# Reading a minibinder's interface with a Roseococcus recombinase family protein

Target, a recombinase family protein from Roseococcus sp. SDR: MDPSRLSAAPPRAAVYARTAMAHPRDGSIEEQVRICQARAEREGWVIAETLTDHGVSGSTVLRPGYQALMSAMRSGAVDVVLAERVDRLSRNPGHLAALHQAAESTGVRIITLSEGEVSEARLGLKGMVDALYLKELADKRRRGRV

Starting minibinder, 67 residues: MYYLDSLERVGDDVVVRLRDENGRRTLSSLKIKKPGELFKHLVKMKPMSEEEIREKVRRFYEELRRQ

Structure prediction before any mutation:
Amino acid sequence: MDPSRLSAAPPRAAVYARTAMAHPRDGSIEEQVRICQARAEREGWVIAETLTDHGVSGSTVLRPGYQALMSAMRSGAVDVVLAERVDRLSRNPGHLAALHQAAESTGVRIITLSEGEVSEARLGLKGMVDALYLKELADKRRRGRV
Amino acid sequence: MYYLDSLERVGDDVVVRLRDENGRRTLSSLKIKKPGELFKHLVKMKPMSEEEIREKVRRFYEELRRQ
Repeated sequence: MDPSRLSAAPPRAAVYARTAMAHPRDGSIEEQVRICQARAEREGWVIAETLTDHGVSGSTVLRPGYQALMSAMRSGAVDVVLAERVDRLSRNPGHLAALHQAAESTGVRIITLSEGEVSEARLGLKGMVDALYLKELADKRRRGRV
Repeated sequence: MYYLDSLERVGDDVVVRLRDENGRRTLSSLKIKKPGELFKHLVKMKPMSEEEIREKVRRFYEELRRQ
């Protein structure tokens, strides 16, 4: 058996969960955490932090749990970020881009249970689609269409 | 068993930090609400007796009003 393998620390994970008060499809915080815990157990990852934001929109950065997630990534406290879905992490393209950039600069992996590991292409494409949709709504309102 | 590390106001949120017996940390943020709602959240986690939770919630909201 390789002695260096025996001395290696297991990867450390941060679980992030979020609910919005008025969104019926948000899973409960408890369920989001449970399924992330199960994934970490299957992978042999140690959950170092569990960070939750109750009743907040994924479109704002004013989320203490999300801010703590960013801090944990930048300080080297965790190696993996786990969330149920990408929209748990953010519904804002700019926030997703910033999150991805933080992950790349620190070597942290972002893994969602329903959509897999988050890649630059997936985040970029989703952000572009969302931006085009919002722009179309704004153009429609400005031109007086109903 | 959970231990309460801190109970703090951050902007419009109440931030609850807990630690379990294995040293794992949690941070929960909740919108600033009536003391009863914060009380109910803490009772689920049982970091202390209900009477101690009630007193901590009372002091926390008293302090917020003085600011």

The site centred on the target strand running from Glu49 to His54, with Pro64 on a nearby helix. The binder's third strand lay alongside, pairing its backbone at Arg25, Leu27 and Ser29 with target Ala48, Thr50, Thr52 and His54. Binder Val15, Leu27 and Ser29 also gathered around target Pro64.

All structures and binding outcomes here were predicted by computation, and none was measured. Every mutation was made in the binder and judged against the parent sequence, meaning the best design up to that point.

## 1. p.Arg24Asn

Arg24, on the binder's third strand, only grazed target Ile47 and Ala48. The predicted binding call for p.Arg24Asn was a large improvement over the start, and this mutant became the parent sequence.

Asn24 settled against target Ala48, and farther away binder Lys44 gained packing and a salt bridge with target Glu30. A short, neutral side chain probably fitted this end of the strand better, perhaps letting the whole binder sit more favorably.

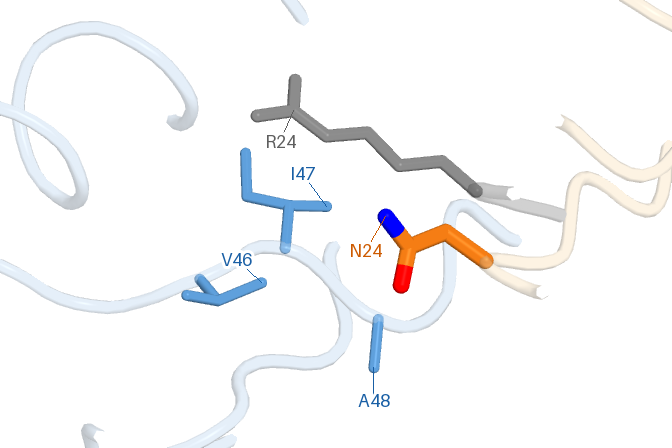
The p.Arg24Asn mutation, with the old side chain in gray, the new one in orange, and target Val46, Ile47 and Ala48 in blue. These views use one predicted model apiece and draw its polar contacts as dashes; the description keeps to bonds found in a majority of the models.

## 2. p.Val15Ile

Val15, on the binder's second strand, rested on target Pro64. It would seem that p.Val15Ile left predicted affinity about where it was, so valine stayed.

Ile15 met the same proline. Binder Lys31 picked up target Gly55, while Lys44 lost its packing on target Glu30. Either branched hydrophobic residue apparently covered the proline adequately.

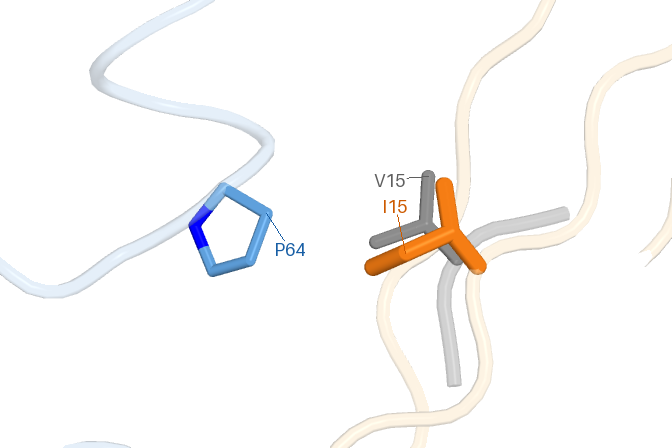
Binder p.Val15Ile beside target Pro64.

## 3. p.Lys31Ser

Lys31, on the binder's third strand, made only glancing contact with target His54 and Gly55. With p.Lys31Ser, the modelled binder may well have bound more avidly, and the mutation was carried forward.

Ser31 had no stable contact of its own, but target Arg63 gained a salt bridge with binder Asp13 and a hydrogen bond with Ser29. The benefit plausibly came from removing a long, positive side chain in the neighborhood of that arginine.

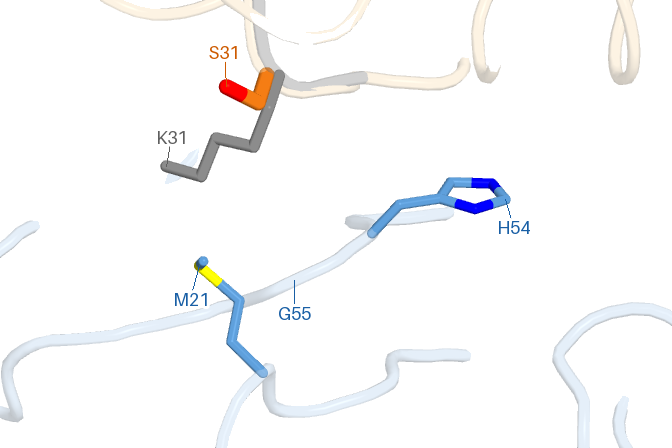
Binder p.Lys31Ser with target Met21, His54 and Gly55.

## 4. p.Thr26Glu

Binder Thr26 lay against Thr50 on the paired target strand. The mutant carrying p.Thr26Glu fell far short of the parent sequence in predicted binding and was dropped.

No reliable bound arrangement emerged, so contacts could not explain the loss. Threonine's beta-branched shape favors strands, and a longer, charged glutamate may have supported the pairing less well.

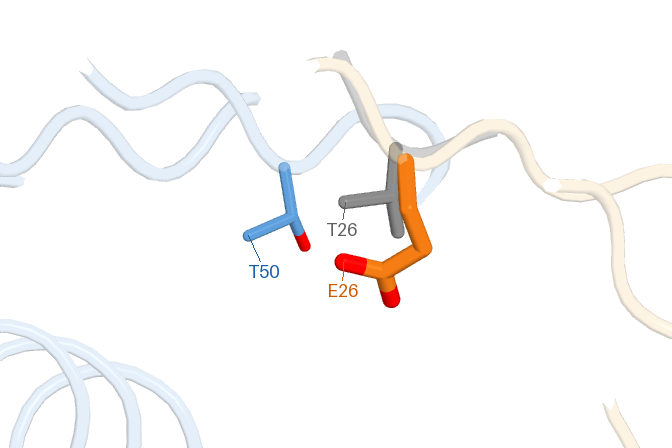
Binder p.Thr26Glu next to target Thr50.

## 5. p.Ser28Gln

Ser28, midway along the binder's pairing strand, hydrogen-bonded to target Thr52. For p.Ser28Gln, the computed call was much weaker binding than the parent sequence, and serine was kept.

Gln28 merely brushed target Thr52 and His54. Binder Val10 reached target Pro64, but Ser29 lost its bond to target Arg63. Glutamine can also hydrogen-bond, but its amide probably sat too far from the backbone to replace the serine hydroxyl.

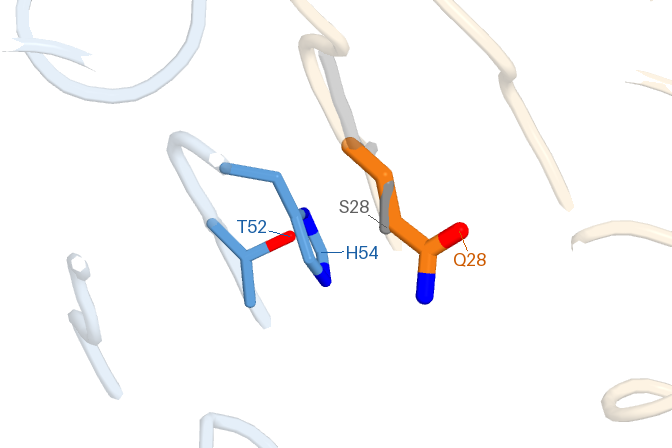
Binder p.Ser28Gln with target Thr52 and His54.

## 6. p.Leu27Gln

Binder Leu27 paired its backbone with target Thr50 and Thr52 and laid its side chain against Pro64. It would seem that p.Leu27Gln left predicted affinity far lower, and it was not adopted.

Gln27 preserved the pairing and even hydrogen-bonded to the backbone of target Pro64, but the packing on that proline disappeared, as did the bond from binder Ser29 to target Arg63. A polar contact, which must compete with water, was likely poor compensation for hydrophobic cover of the ring.

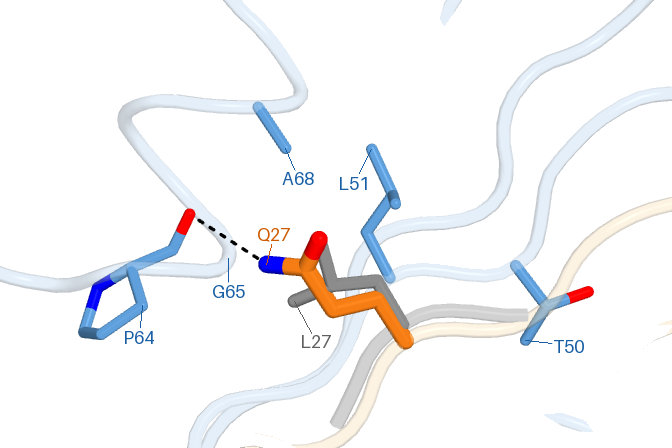
Binder p.Leu27Gln among target Thr50, Leu51, Pro64, Gly65 and Ala68.

## 7. p.Ser29Arg

Binder Ser29 paired with the backbone of target Thr52 and His54, hydrogen-bonded to Asp53 and Arg63, and touched Pro64. With p.Ser29Arg, the binder was predicted to bind far less avidly, so the parent sequence stood.

The mutant could not be placed on the target with confidence. Although target Asp53 offered an opposite charge, arginine was probably too large for the space between strand and helix.

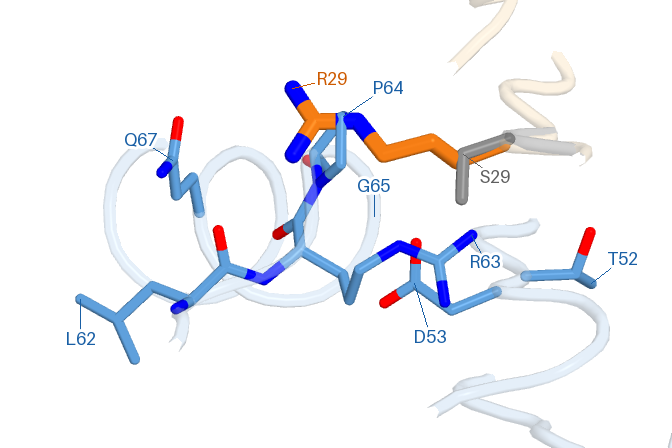
The p.Ser29Arg mutant laid onto the parent sequence's pose, with target Thr52, Asp53, Leu62, Arg63, Pro64, Gly65 and Gln67.

## 8. p.Ser29Glu

This mutation put an acid in place of the same serine, whose partners included target Asp53 and Arg63. The binder carrying p.Ser29Glu greatly underperformed the parent sequence in modelled binding and was set aside.

Again there was no dependable complex to inspect. Any attraction to target Arg63 may have been outweighed by crowding and by repulsion from Asp53.

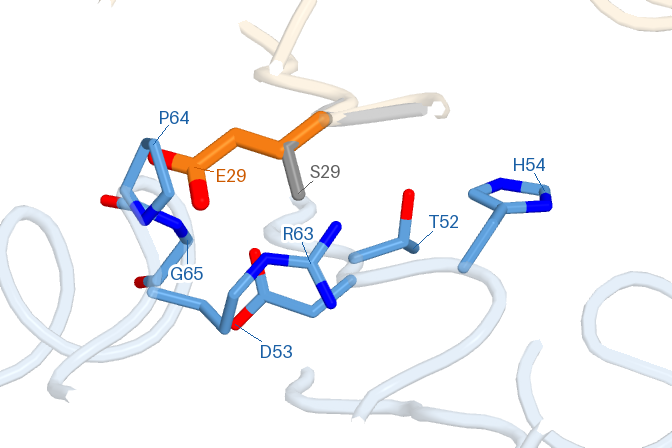
The p.Ser29Glu mutant overlaid on the parent sequence's pose, with target Thr52, Asp53, His54, Arg63, Pro64 and Gly65.

## 9. p.Ser28Phe

Here an aromatic ring replaced the binder hydroxyl that bonded to target Thr52. The call on p.Ser28Phe was a large drop in predicted binding, leaving the parent sequence in place.

Phe28 leaned on target His54 but gave up the hydrogen bond. Binder Leu27 also came off target Pro64, and both Asp13 and Ser29 lost their polar links to target Arg63. Accommodating the ring seemed to disturb the surrounding interface.

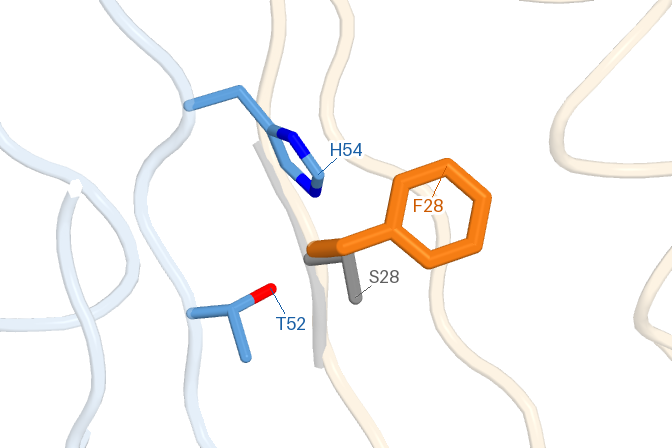
Binder p.Ser28Phe beside target Thr52 and His54.

## 10. p.Leu30Asp

Leu30, on the binder's third strand, packed against target His54. It would seem that p.Leu30Asp left computed affinity much lower, and leucine was retained.

The binding mode was too uncertain to read contacts from. Aspartate offers little nonpolar surface to a histidine ring and is a poor strand former, either of which could have mattered.

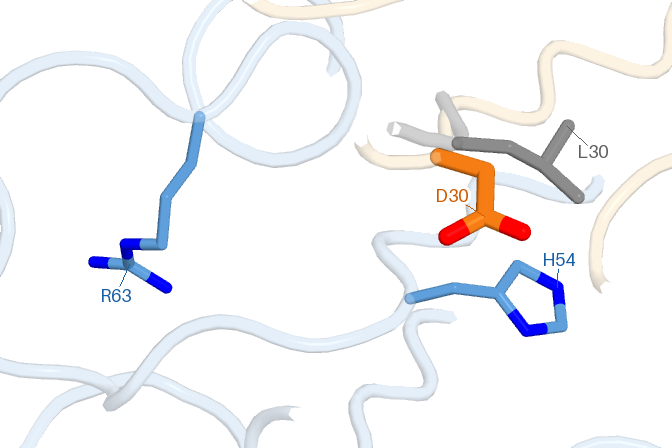
Binder p.Leu30Asp with target His54 and Arg63.

## 11. p.Ser28Pro

Besides bonding to target Thr52, binder Ser28 sat between the backbone-paired Leu27 and Ser29. With p.Ser28Pro, the binder was expected to hold the target far less tightly, and the mutation was discarded.

No trustworthy docked structure resulted. Proline lacks both the hydroxyl and a backbone amide hydrogen, and its ring restricts the backbone, so it likely distorted the pairing strand.

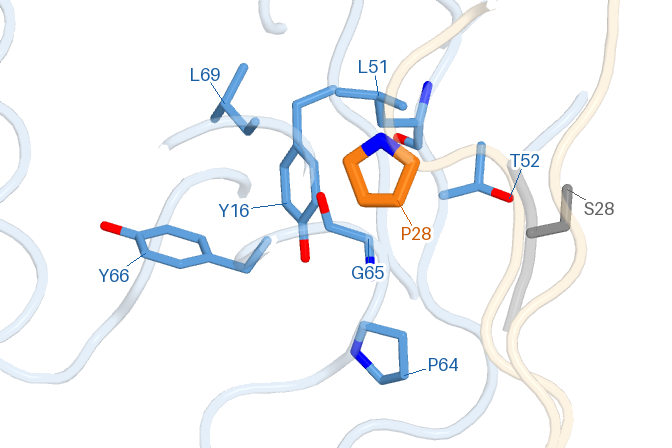
The p.Ser28Pro mutant laid onto the parent sequence's pose, with target Tyr16, Leu51, Thr52, Pro64, Gly65, Tyr66 and Leu69.

## 12. p.Asn24Lys

Binder Asn24 sat against target Ala48. The mutant carrying p.Asn24Lys trailed the parent sequence by a wide margin in predicted binding, so asparagine stayed.

Lys24 only skimmed target Ile47 and Ala48, and binder Ser29 lost its bond to target Arg63. The resemblance to the original arginine suggested that long, positive side chains settled poorly here.

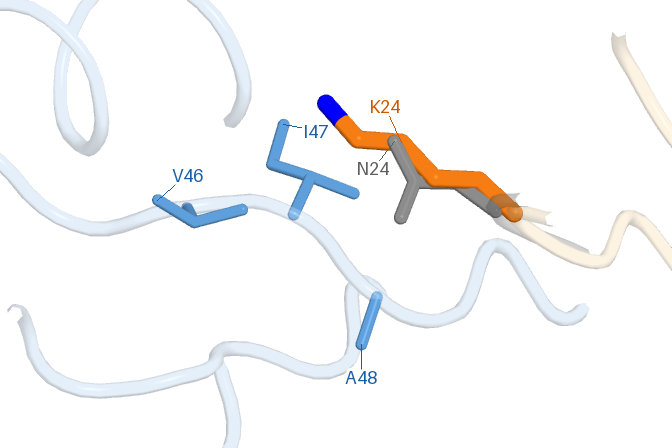
Binder p.Asn24Lys near target Val46, Ile47 and Ala48.

## 13. p.Ser29Asp

This time a short acid replaced binder Ser29, which contacted target Asp53, Arg63 and Pro64. The modelled binding call for p.Ser29Asp was greatly weakened relative to the parent sequence, and it went no further.

The bound position remained unresolved. Aspartate is smaller than glutamate, but it still adds bulk over serine and would presumably have put a negative charge beside target Asp53.

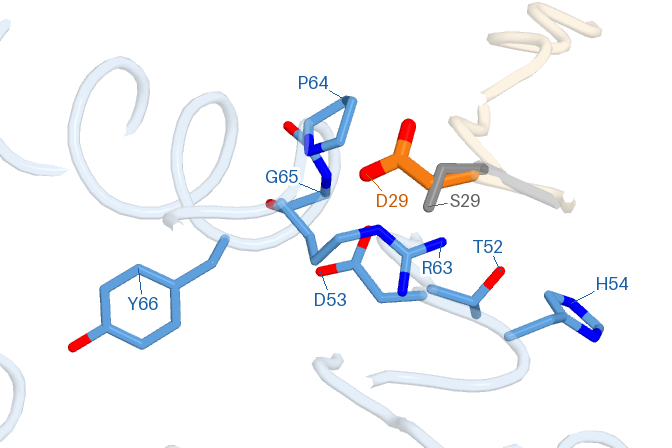
The p.Ser29Asp mutant overlaid on the parent sequence's pose, with target Thr52, Asp53, His54, Arg63, Pro64, Gly65 and Tyr66.

## 14. p.Ser29Thr

Binder Ser29 hydrogen-bonded to target Asp53 and Arg63, and threonine kept its hydroxyl while adding a methyl group. It would seem that p.Ser29Thr left predicted affinity far lower, so serine remained.

Thr29 retained the backbone pairing and the bond to target Asp53, and packed against Asp53 and Pro64. The bond to target Arg63 was gone, however, and binder Asp13 no longer touched target Pro64. These modest changes did not fully explain so large a loss, though all the replacements tried here were consistent with a tight size limit.

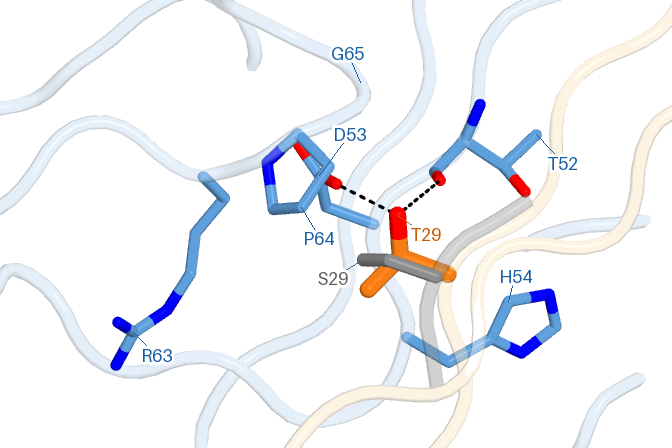
Binder p.Ser29Thr among target Thr52, Asp53, His54, Arg63, Pro64 and Gly65.

## 15. p.Arg25Glu

Binder Arg25 paired its backbone with target Ala48 and Thr50. With p.Arg25Glu, the modelled binder may well have bound far less avidly, and the parent sequence was kept.

No convincing complex was obtained. Arg25 had formed a salt bridge with target Glu49 in the starting design, though no longer in the parent sequence, so repulsion between neighboring glutamates was a reasonable guess.

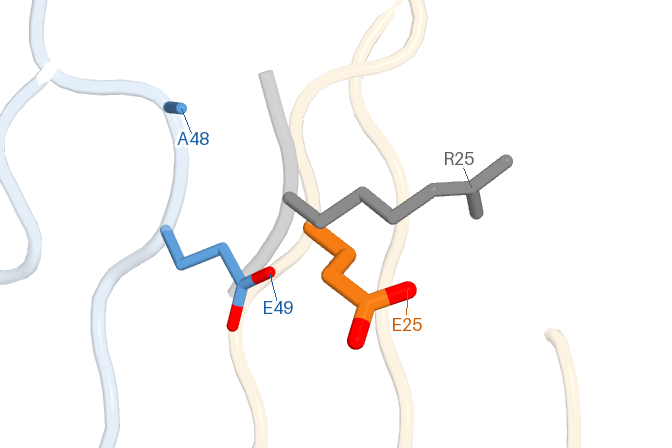
Binder p.Arg25Glu with target Ala48 and Glu49.

## 16. p.Asn24Leu

A hydrophobic side chain of similar size replaced binder Asn24, which rested on target Ala48. The binder carrying p.Asn24Leu did far worse than the parent sequence in computed binding and was not kept.

Leu24 spread across target Ile47, Ala48 and Glu49, while binder Ser29 lost its bond to target Arg63. The broader packing did not account for the result. Taken with arginine and lysine, it suggested a preference for a compact, neutral, polar residue.

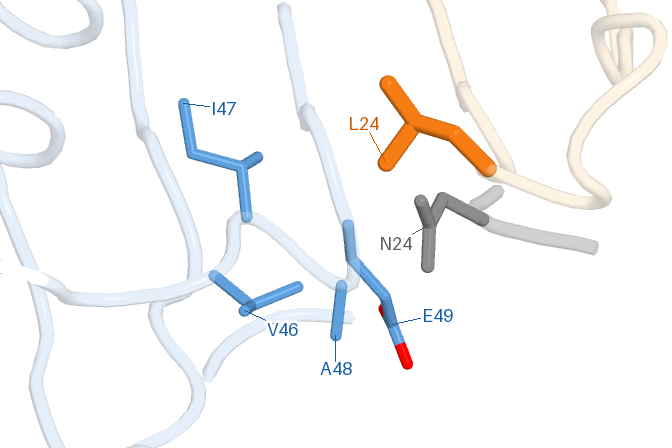
Binder p.Asn24Leu beside target Val46, Ile47, Ala48 and Glu49.

## 17. p.Asp13Phe

Asp13, on the binder's second strand, touched target Arg63 and Pro64 and formed a salt bridge with the arginine. The predicted binding call for p.Asp13Phe was an improvement, and this mutant became the parent sequence.

Phe13 lay against target Val56 and Pro64. The salt bridge was lost, along with the bond from binder Ser29 to target Arg63. Extending hydrophobic cover from the proline to the loop valine probably outweighed both. This also cautioned against blaming earlier losses on the missing Arg63 hydrogen bond alone.

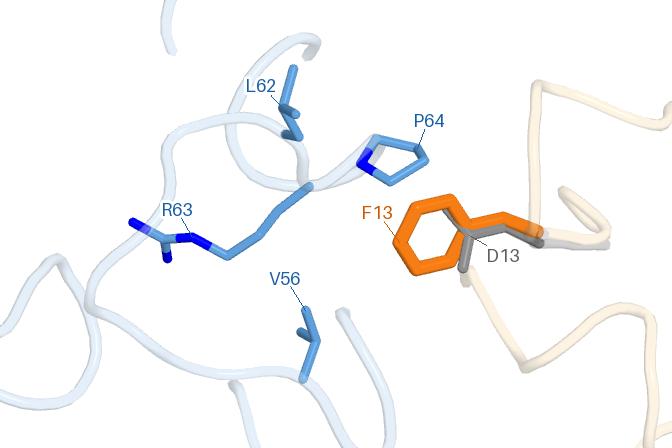
Binder p.Asp13Phe with target Val56, Leu62, Arg63 and Pro64.

## 18. p.Thr26Val

Binder Thr26 packed against target Thr50, and valine exchanged its hydroxyl for a methyl group. It would seem that p.Thr26Val left modelled affinity essentially unchanged, so threonine stayed.

Val26 made only faint contact with target Thr50, while binder Leu27 gained a backbone hydrogen bond to target Thr52. Set beside the glutamate result, this implied that a small, uncharged, beta-branched shape mattered more than the hydroxyl.

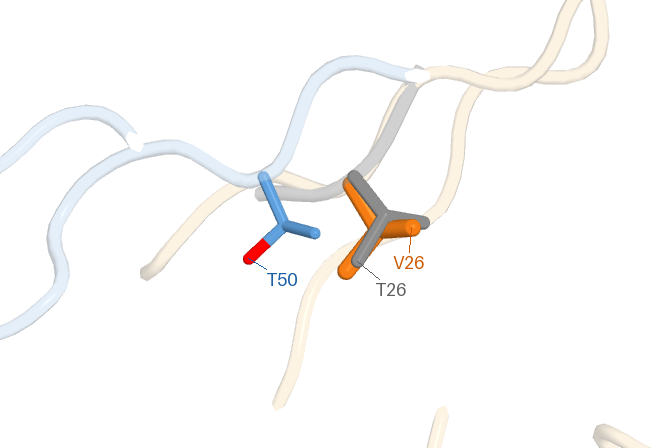
Binder p.Thr26Val next to target Thr50.

## 19. p.Ser31Pro

Binder Ser31 had no lasting contact with the target. With p.Ser31Pro, the binder was predicted to bind about as before, and the mutation was not carried forward.

Pro31 met target His54 and binder Val10 reached target Pro64, without evident benefit. Proline was probably tolerated because this position lay beyond the backbone-paired stretch and because, like serine, it avoided lysine's length and charge.

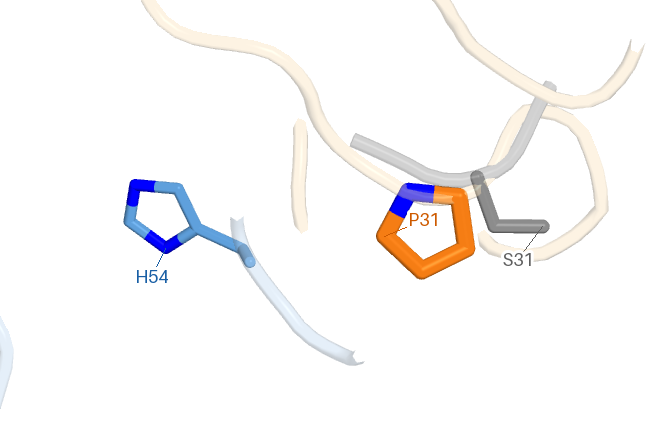
Binder p.Ser31Pro beside target His54.

## The resulting design and what the target favored

The best design combined p.Arg24Asn, p.Lys31Ser and p.Asp13Phe. It was predicted to bind far better than the start, with a confidently modelled interface.

Final sequence: MYYLDSLERVGDFVVVRLRDENGNRTLSSLSIKKPGELFKHLVKMKPMSEEEIREKVRRFYEELRRQ

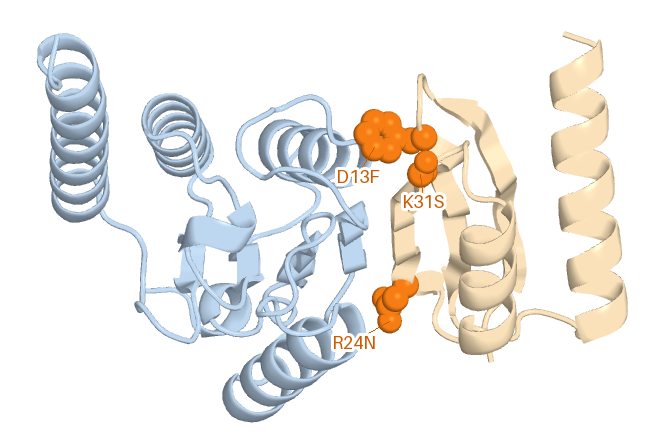
The whole final complex, with the target in pale blue, the binder in pale orange, and side chains that differ from the start as orange spheres.

The predictions favored an intact binder strand, paired through Arg25, Leu27 and Ser29 with the target backbone from Ala48 to His54. Along it they preferred serine at 28 and 29, hydrogen-bonded to target Thr52 and Asp53 respectively, and every replacement tried at either position was far worse. They also favored asparagine at binder position 24, threonine or valine at 26, leucine at 30 against target His54, and serine or proline over lysine at 31.

Beside the strand, the predictions rewarded hydrophobic cover of target Pro64 by binder Leu27, valine or isoleucine at 15, and Phe13, which also reached target Val56. Lys44 on the binder's helix added a salt bridge to target Glu30, though it was never mutated to test its worth, and the polar links to target Arg63 were expendable in exchange for Phe13. On the binder side, the predictions argued against acids at 25, 26, 29 or 30, long positive residues or leucine at 24, glutamine at 27, and anything larger than serine, proline included at 28, in the two serine positions of the paired strand.